Substitutions in a minibinder against SirA

A tyrosine on one helix of the target, the sporulation inhibitor of replication protein SirA, is the landmark of this site. In the starting model of a 78-residue minibinder, side chains from the binder's first strand and first helix gather around it, while others reach charged residues nearby.

Target sequence: MRHYQLFLLEEDVAQHYFGQESKLFHLFLERTMASPEQKQIIDLQIEYISKPMPGLLLQQKMMAAFSNLSSYKVNKHIHVLDLAQPESCAELLIHKKHLSLTSTGEIEAETMFFEVLRKIDPCFFAINFETHRFGWLNPIKQVKFV

Starting binder: MIIVHTFRLEDEDDLKFMAKHIVRKRLEAIGENNVKVKIERERYIDKKDGKEKLRVIVYLYYKKDGKKIKEILIFETR

Modelled complex:
């Protein structure tokens, strides 16, 4: 099982941290271990580097991409792709300030979600806190927008 | 009224970028016509690790709804 959190960063922030992604990861990682008081301070810093999550647009784009697939289900902010061959299941939750993506089996379902997201905005930053893996969904478009 | 926020950054390059970025965001939100800005920079040796650190303090002075406001934004290297 893989757990990702995705954050939508401002373009100039993404530009500054390109090639320096570990600094962004350390900020988000520090939040996970912070006291409630320190967490509030870190959250304010994260808010300053983030764009508003376009929840309605994300909802519309996911439905436009997948609503004709029997493997796709949506309930409110919860989007599920459940593929049989290969076995691959991913659940995307659209939160106010971030996205949560849980994935099991092969990578096809999570990749389908990532493909839609990277077309919407090149500045999505994905983090797996359990494995310390992180990166931009679209590093090629980040370079072109610089 | 006095508002104080402190931000910790990994190094000087990160601090310089973030201070510029956050100050710009604050000025945009305040409405720039009436904001006085003062900046202080200091270097010090951190007693915990013996390393030289940078602190940048940005003071924003403005009026909101007839009240004088002083915002203090503190940016420190870890």
């Amino acid at each position: 099982m893989r757990h990702y959190q995705l954050f939508l960063l401002e373009e100039d922030v993404a530009q500054h941290y390109f090639g320096q992604e570990s600094k962004l990861f350390h900020l988000f990682l520090e939040r996970t271990m912070a006291s409630p008081e320190q967490k509030q301070i870190i959250d304010l810093q994260i808010e300053y580097i983030s764009k508003p999550m376009p929840g309605l647009l994300l909802q519309q784009k996911m439905m436009a991409a997948f609503s004709n697939l029997s493997s796709y289900k949506v309930n409110k902010h919860i989007h599920v792709l459940d593929l049989a061959q290969p076995e691959s299941c991913a659940e995307l939750l659209i939160h106010k300030k971030h996205l949560s993506l849980t994935s099991t089996g092969e990578i096809e379902a999570e990749t389908m979600f990532f493909e839609v997201l990277r077309k919407i905005d090149p500045c999505f930053f994905a983090i797996n806190f359990e494995t310390h893996r992180f990166g931009w969904l679209n590093p090629i478009k980040q370079v072109k927008f610089v | 009224m006095i508002i104080v926020h402190t931000f910790r950054l990994e190094d000087e390059d990160d601090l310089k970028f973030m201070a510029k970025h956050i100050v710009r965001k604050r000025l945009e939100a305040i409405g720039e016509n009436n904001v006085k800005v003062k900046i202080e920079r200091e270097r010090y040796i951190d007693k915990k690790d013996g390393k030289e650190k940078l602190r940048v303090i940005v003071y924003l002075y403005y009026k909101k709804d007839g009240k004088k406001i002083k915002e203090i934004l503190i940016f420190e290297t870890r």

Every structure and outcome here is computed, and none is measured in an assay. Each mutant is built on, and compared with, the best design so far, which I call the template. Substitutions are always in the binder.

1. The outcome of tyrosine in place of Phe7 is no real change in predicted binding. On the first strand, Phe7 lies against the target's Leu44, Gln45 and Tyr48, the landmark tyrosine. The new ring keeps Gln45 and trades the other two for Ile41, while binder Phe17 loses target Asp12. The patch seems to accommodate either aromatic ring. The template is unchanged.

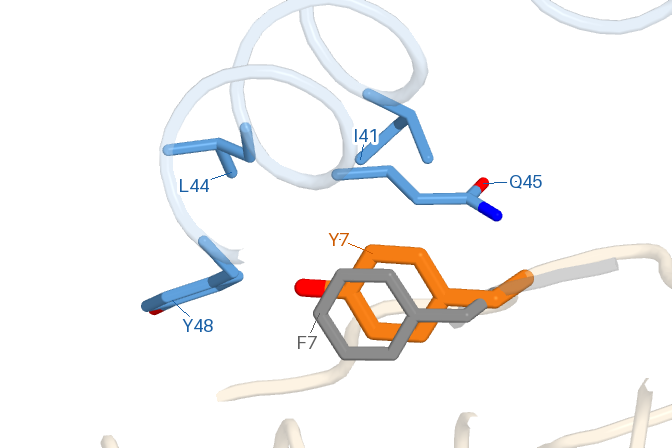
Tyrosine in place of Phe7 beside target Ile41, Leu44, Gln45 and Tyr48, with the old side chain gray, the new one orange and the target's residues blue. Throughout, dashed lines are the polar contacts of just the one model drawn; some don't hold up in repeat predictions, and the text doesn't count them.

2. Methionine in place of Phe7, with isoleucine in place of Phe17, is predicted to be severely detrimental to binding. The mutant has no reliable placement on SirA. Phe17, on the first helix, ordinarily covers target Asp12, Val13 and His16, so two broad rings disappear at once. Lost packing is plausible, but I cannot divide the blame. Neither substitution is kept.

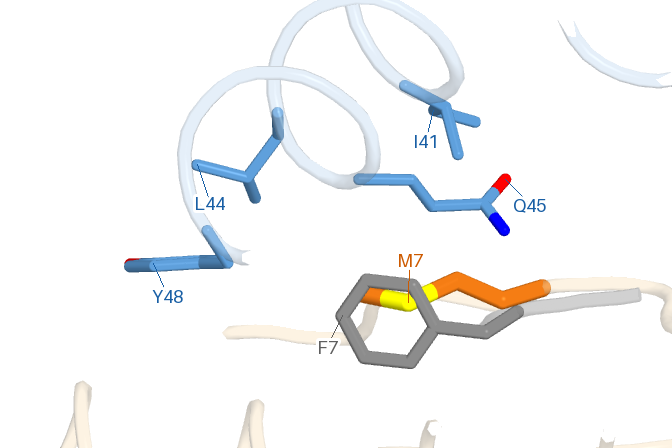
Methionine in place of Phe7, with target Ile41, Leu44, Gln45 and Tyr48.

3. Leucine in place of Phe7, with arginine in place of Lys25, seems to leave modelled complex formation unaffected. Leu7 reaches only Gln45 of the target. On the helix, Arg25 preserves the lysine's salt bridge to target Glu10 and its packing on Tyr48, and adds a hydrogen bond to the Tyr48 backbone. Gains here and at binder His21 may offset the thinner packing on the strand. The template stands.

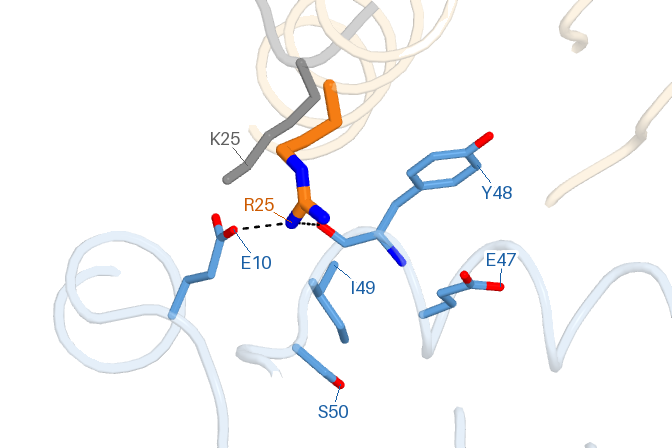
Arginine in place of Lys25, with target Glu10, Tyr48 and their neighbors.

4. For valine in place of Phe7 and tyrosine in place of Asp11, the computed verdict is an impaired binder. Its position on the target is uncertain. Valine has much less reach than phenylalanine, and tyrosine lacks the charge with which Asp11, in a loop, pairs with target Lys23. Either could matter, and both are dropped.

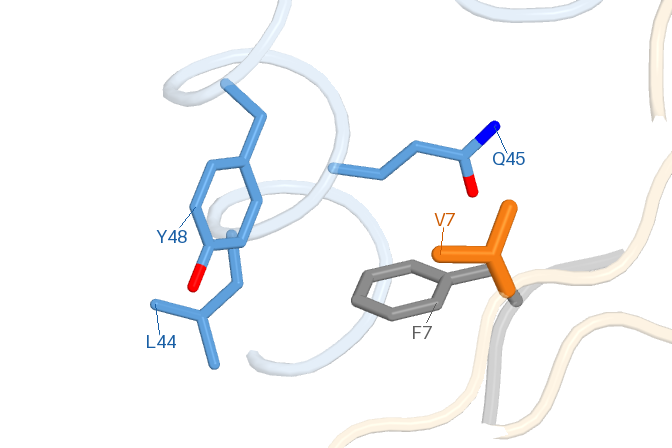
Valine in place of Phe7, with target Leu44, Gln45 and Tyr48.

5. The outcome of arginine in place of His21 and phenylalanine in place of Ile22 is essentially unchanged predicted binding. Arg21 turns a hydrogen bond with target Asp12 into a salt bridge, retains Val13 and the Tyr48 backbone bond, and adds Ile49. Its helical neighbor Phe22 touches target Gln45 as well as Tyr48. However, binder His5 loses target Leu44 and Phe17 loses Asp12, so the gains may cancel. The template stays.

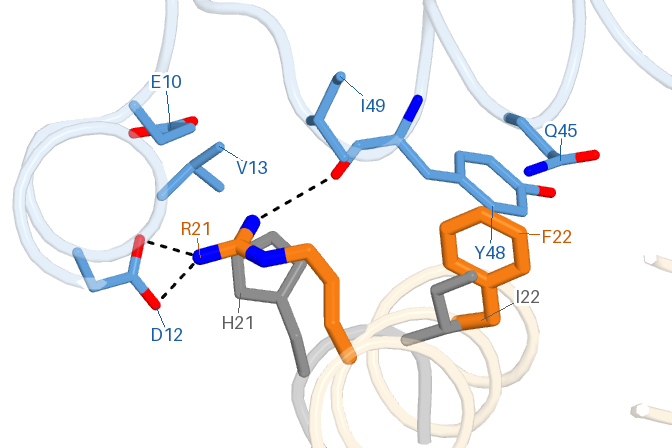
Arginine in place of His21 and phenylalanine in place of Ile22, with target Asp12, Val13, Gln45, Tyr48 and Ile49.

6. Tyrosine in place of His5, with lysine in place of Arg41, is likely beneficial for binding, by the prediction. Both histidine and tyrosine rest on target Leu44 from the first strand, while binder position 41, on the second, has no persistent contact in either form. A larger ring may cover the leucine better, but the contacts do not settle which substitution helps. This mutant becomes the template.

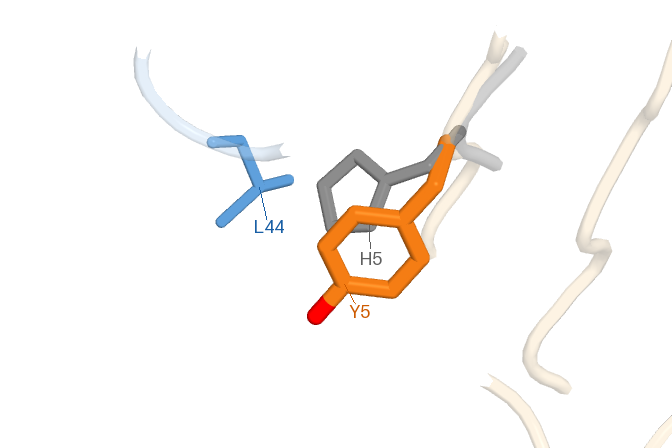
Tyrosine in place of His5, with target Leu44.

7. Leucine in place of Phe17, with methionine in place of His21, seems to strongly disfavor modelled complex formation. No convincing arrangement emerges. In the template, Phe17 spans target Asp12, Val13, His16 and Tyr17, and His21 hydrogen-bonds to Asp12 and the Tyr48 backbone. Leucine offers less surface and methionine cannot donate those bonds, so both are suspects. The pair is discarded.

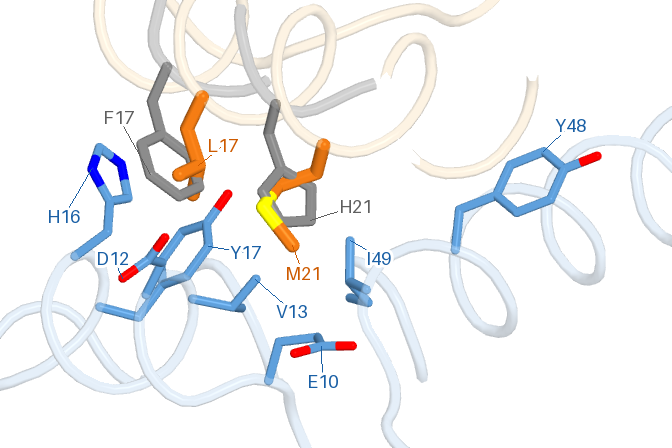
Leucine in place of Phe17 and methionine in place of His21, with target Asp12, Val13, His16, Tyr17 and Tyr48.

8. For phenylalanine in place of Asp13 and leucine in place of Arg24, the computed verdict is an improved binder. Both sit on the first helix. Asp13 only grazes the target, whereas Phe13 lies against His16, Tyr17, Gln20 and Lys23 and forms a backbone hydrogen bond with His16. Leu24 gives up a salt bridge to target Asp12 and finds no lasting partner. The new packing is conspicuous, but this pair cannot show that it causes the gain. Both substitutions enter the template.

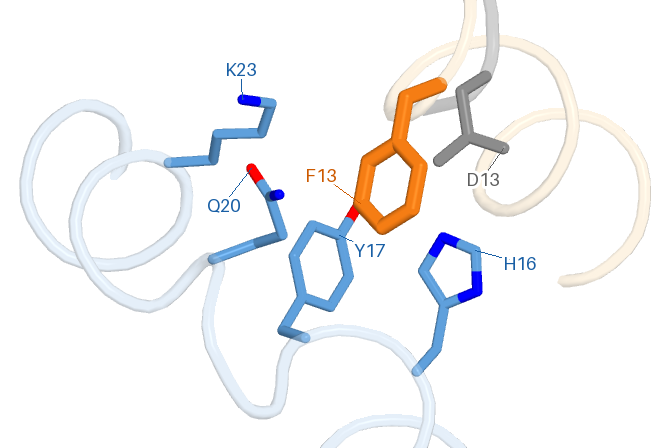
Phenylalanine in place of Asp13, with target His16, Tyr17, Gln20 and Lys23.

9. The outcome of methionine in place of Lys25 and leucine in place of Arg26 is a large loss of predicted binding. The complex is no longer well defined. Both original helical side chains pack on target Tyr48, with Lys25 also bridging to target Glu10 and Arg26 hydrogen-bonding to the tyrosine. The replacements supply hydrocarbon without the charged tips, which I suspect is the problem. The template is retained.

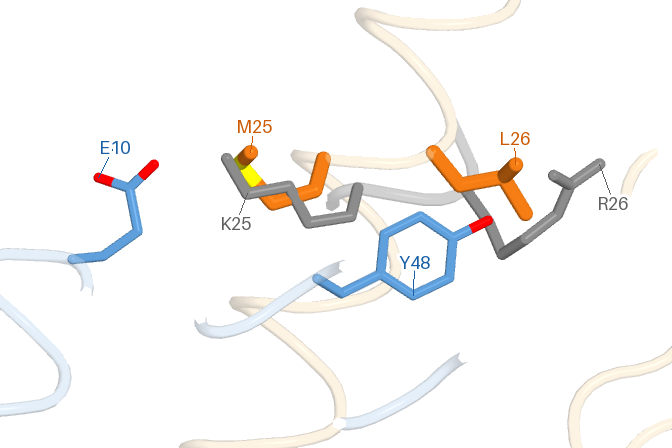
Methionine in place of Lys25 and leucine in place of Arg26, with target Glu10 and Tyr48.

10. Isoleucine in place of Glu10, with valine in place of His21, is expected to be very detrimental to binding. The binder finds no dependable position. Its own Glu10, in the loop, normally hydrogen-bonds to target His26, while His21 bonds to target Glu10 and the Tyr48 backbone. Neither new side chain can do this. Both mutants with a nonpolar residue at 21 fare badly, though each carries a second substitution. Neither change here is kept.

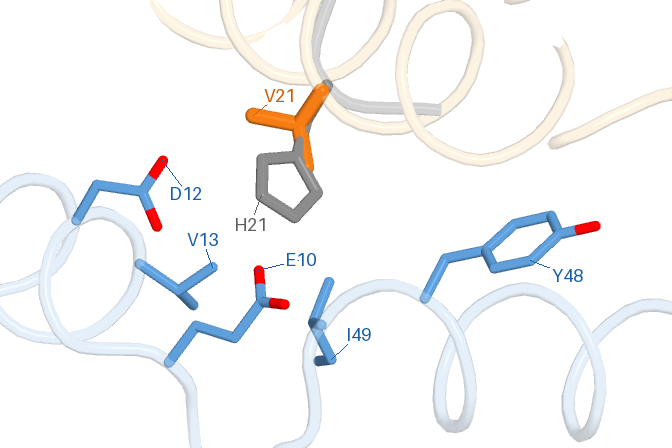
Valine in place of His21, laid onto the template's pose, with target Glu10, Asp12, Val13, Tyr48 and Ile49.

11. Glutamine in place of Met18, with tyrosine in place of Arg78, seems to heavily disfavor modelled complex formation. Its geometry cannot be trusted. Met18 extends from the helix onto target Tyr17, Gln45 and Ile49, a largely nonpolar setting where an amide may be costly to bury. The C-terminal substitution also removes the charge that pairs with target Glu30. The template carries on.

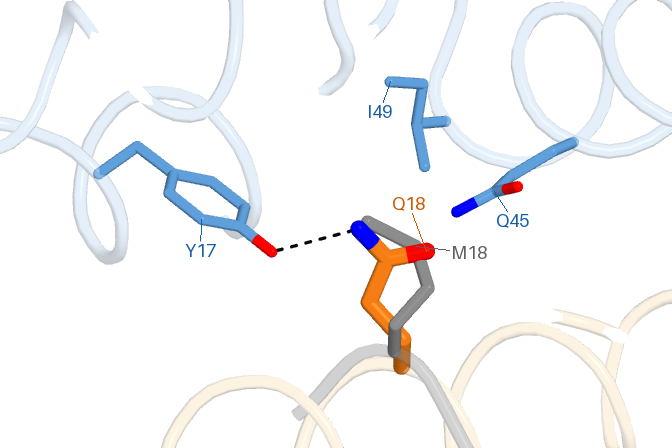
Glutamine in place of Met18, with target Tyr17, Gln45 and Ile49.

12. For proline in place of Asp14 and leucine in place of Arg78, the computed verdict is a badly impaired binder. There is no credible docked structure to inspect. Asp14 packs against and hydrogen-bonds to target Tyr17; proline forfeits that bond and may disturb the helix. Arg78 is lost here and in the previous mutant, which makes its salt bridge to target Glu30 a shared suspect, without isolating it. Both substitutions are set aside.

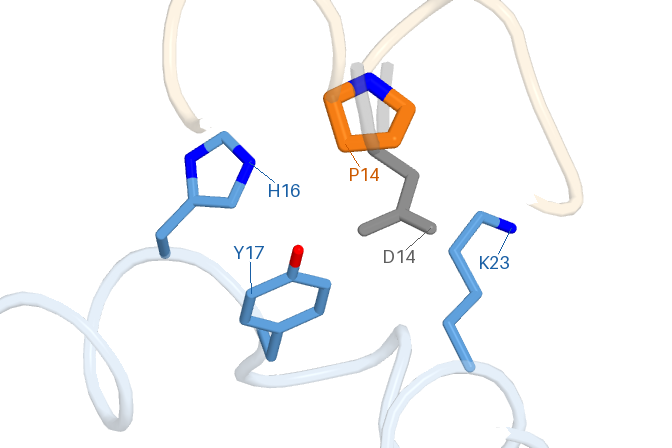
Proline in place of Asp14, laid onto the template's pose, with target His16, Tyr17 and Lys23.

13. The outcome of methionine in place of Leu9 and leucine in place of Ile22 is a gain in predicted binding. Position 9, on the first strand, just brushes target Gln45 either way, and position 22 meets Gln45 and Tyr48 before and after. The contacts therefore do not explain the gain, although leucine generally suits a helix better than isoleucine does. This mutant is the new template.

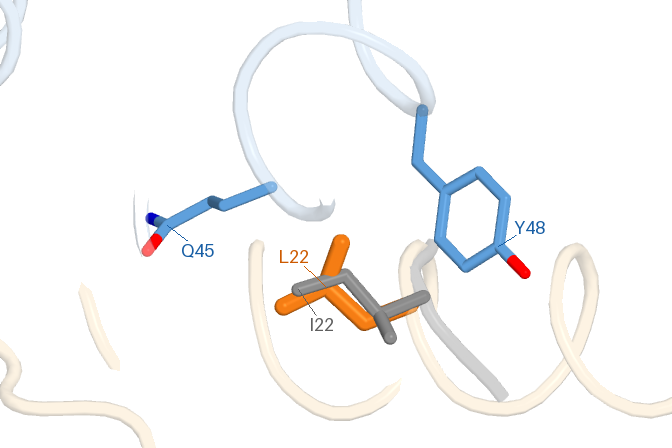
Leucine in place of Ile22, with target Gln45 and Tyr48.

14. Aspartate in place of Phe13 is predicted to be beneficial for binding. The restored aspartate exchanges the ring's broad packing for a hydrogen bond to target His16 and a salt bridge to Lys23, and binder His21 regains target Asp12 and Val13. This single substitution shows that aspartate is preferred in this background, probably for its charge. It also hints that Leu24 helps in mutant 8, though the background has since changed. The template adopts Asp13.

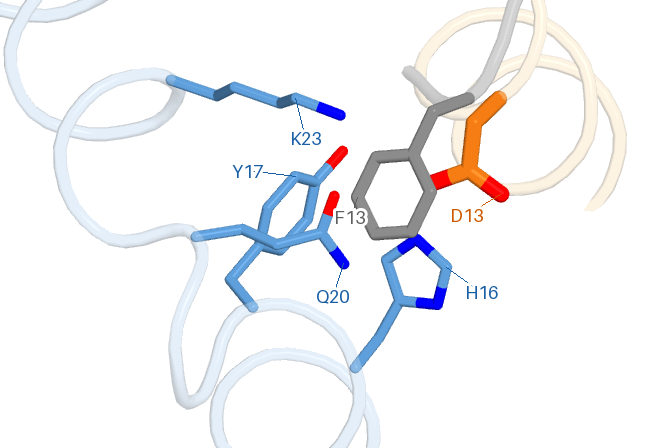
Aspartate in place of Phe13, with target His16, Tyr17, Gln20 and Lys23.

15. Glutamine in place of Glu10, with isoleucine in place of Leu22, seems to disfavor modelled complex formation. The neutral Gln10 loses target His26, staying against Lys23 and hydrogen-bonding to its backbone. Ile22 keeps target Tyr48, but it and binder Met18 both lose Gln45. The lost charge or the looser packing could be responsible. The template is unchanged.

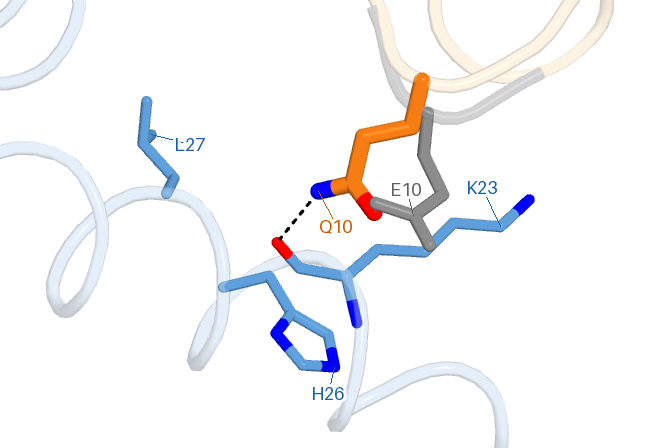
Glutamine in place of Glu10, with target Lys23, His26 and Leu27.

16. For methionine in place of Phe7 and isoleucine in place of Leu22, the computed verdict is a much weaker binder. Met7 keeps target Gln45 and swaps Ile41 for Leu44. Ile22 and Met18 again lose Gln45, and binder Arg26 loses its hydrogen bond to target Tyr48. The recurring pattern suggests that isoleucine seats the helix less well in this template, though Met7 may contribute. Neither is kept.

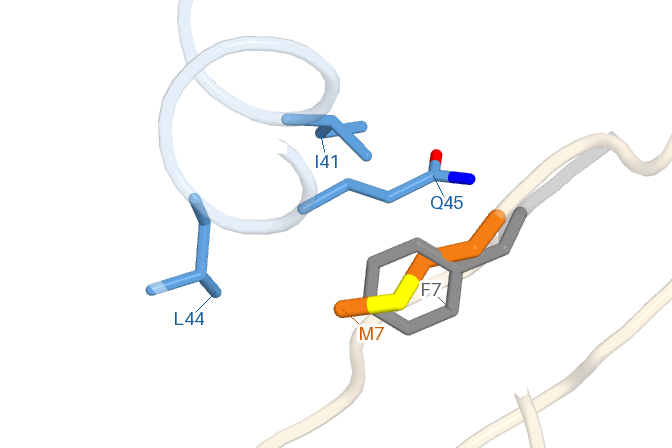
Methionine in place of Phe7, with target Ile41, Leu44 and Gln45.

The best design overall is mutant 14, with a confidently modelled interface and far better predicted binding than the start. It carries Tyr5, Met9, Leu22, Leu24 and Lys41, with position 13 back to aspartate.

Final binder: MIIVYTFRMEDEDDLKFMAKHLVLKRLEAIGENNVKVKIEKERYIDKKDGKEKLRVIVYLYYKKDGKKIKEILIFETR

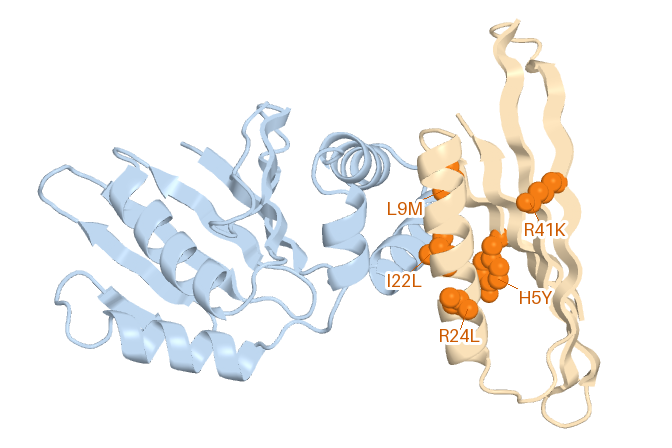
The final complex, with the target pale blue, the binder pale orange and the side chains that differ from the start as orange spheres.

The predictions favor a nonpolar center with well-matched polar groups around it. Along the target helix bearing Ile41, Leu44, Gln45 and Tyr48, they favor aromatic rings at binder positions 5 and 7, methionine at 18 and leucine at 22, with Phe17 covering target Val13, His16 and Tyr17. Position 21 suits a hydrogen-bond donor, histidine or arginine, that reaches target Asp12 and the Tyr48 backbone. Long basic side chains at 25 and 26 lie against Tyr48, the former pairing with target Glu10. Acidic residues at binder positions 10, 11, 13 and 14 meet target His16, Tyr17, Lys23 and His26, and Arg78 meets Glu30.

The predictions argue against shrinking Phe17, putting valine or methionine at 7, making Met18 polar, placing proline at 14, or stripping these polar groups, although most of that evidence comes from paired substitutions. Nor do they reward contact for its own sake: the final design does without the salt bridge from position 24, and prefers a small aspartate at 13 to a broadly packed ring.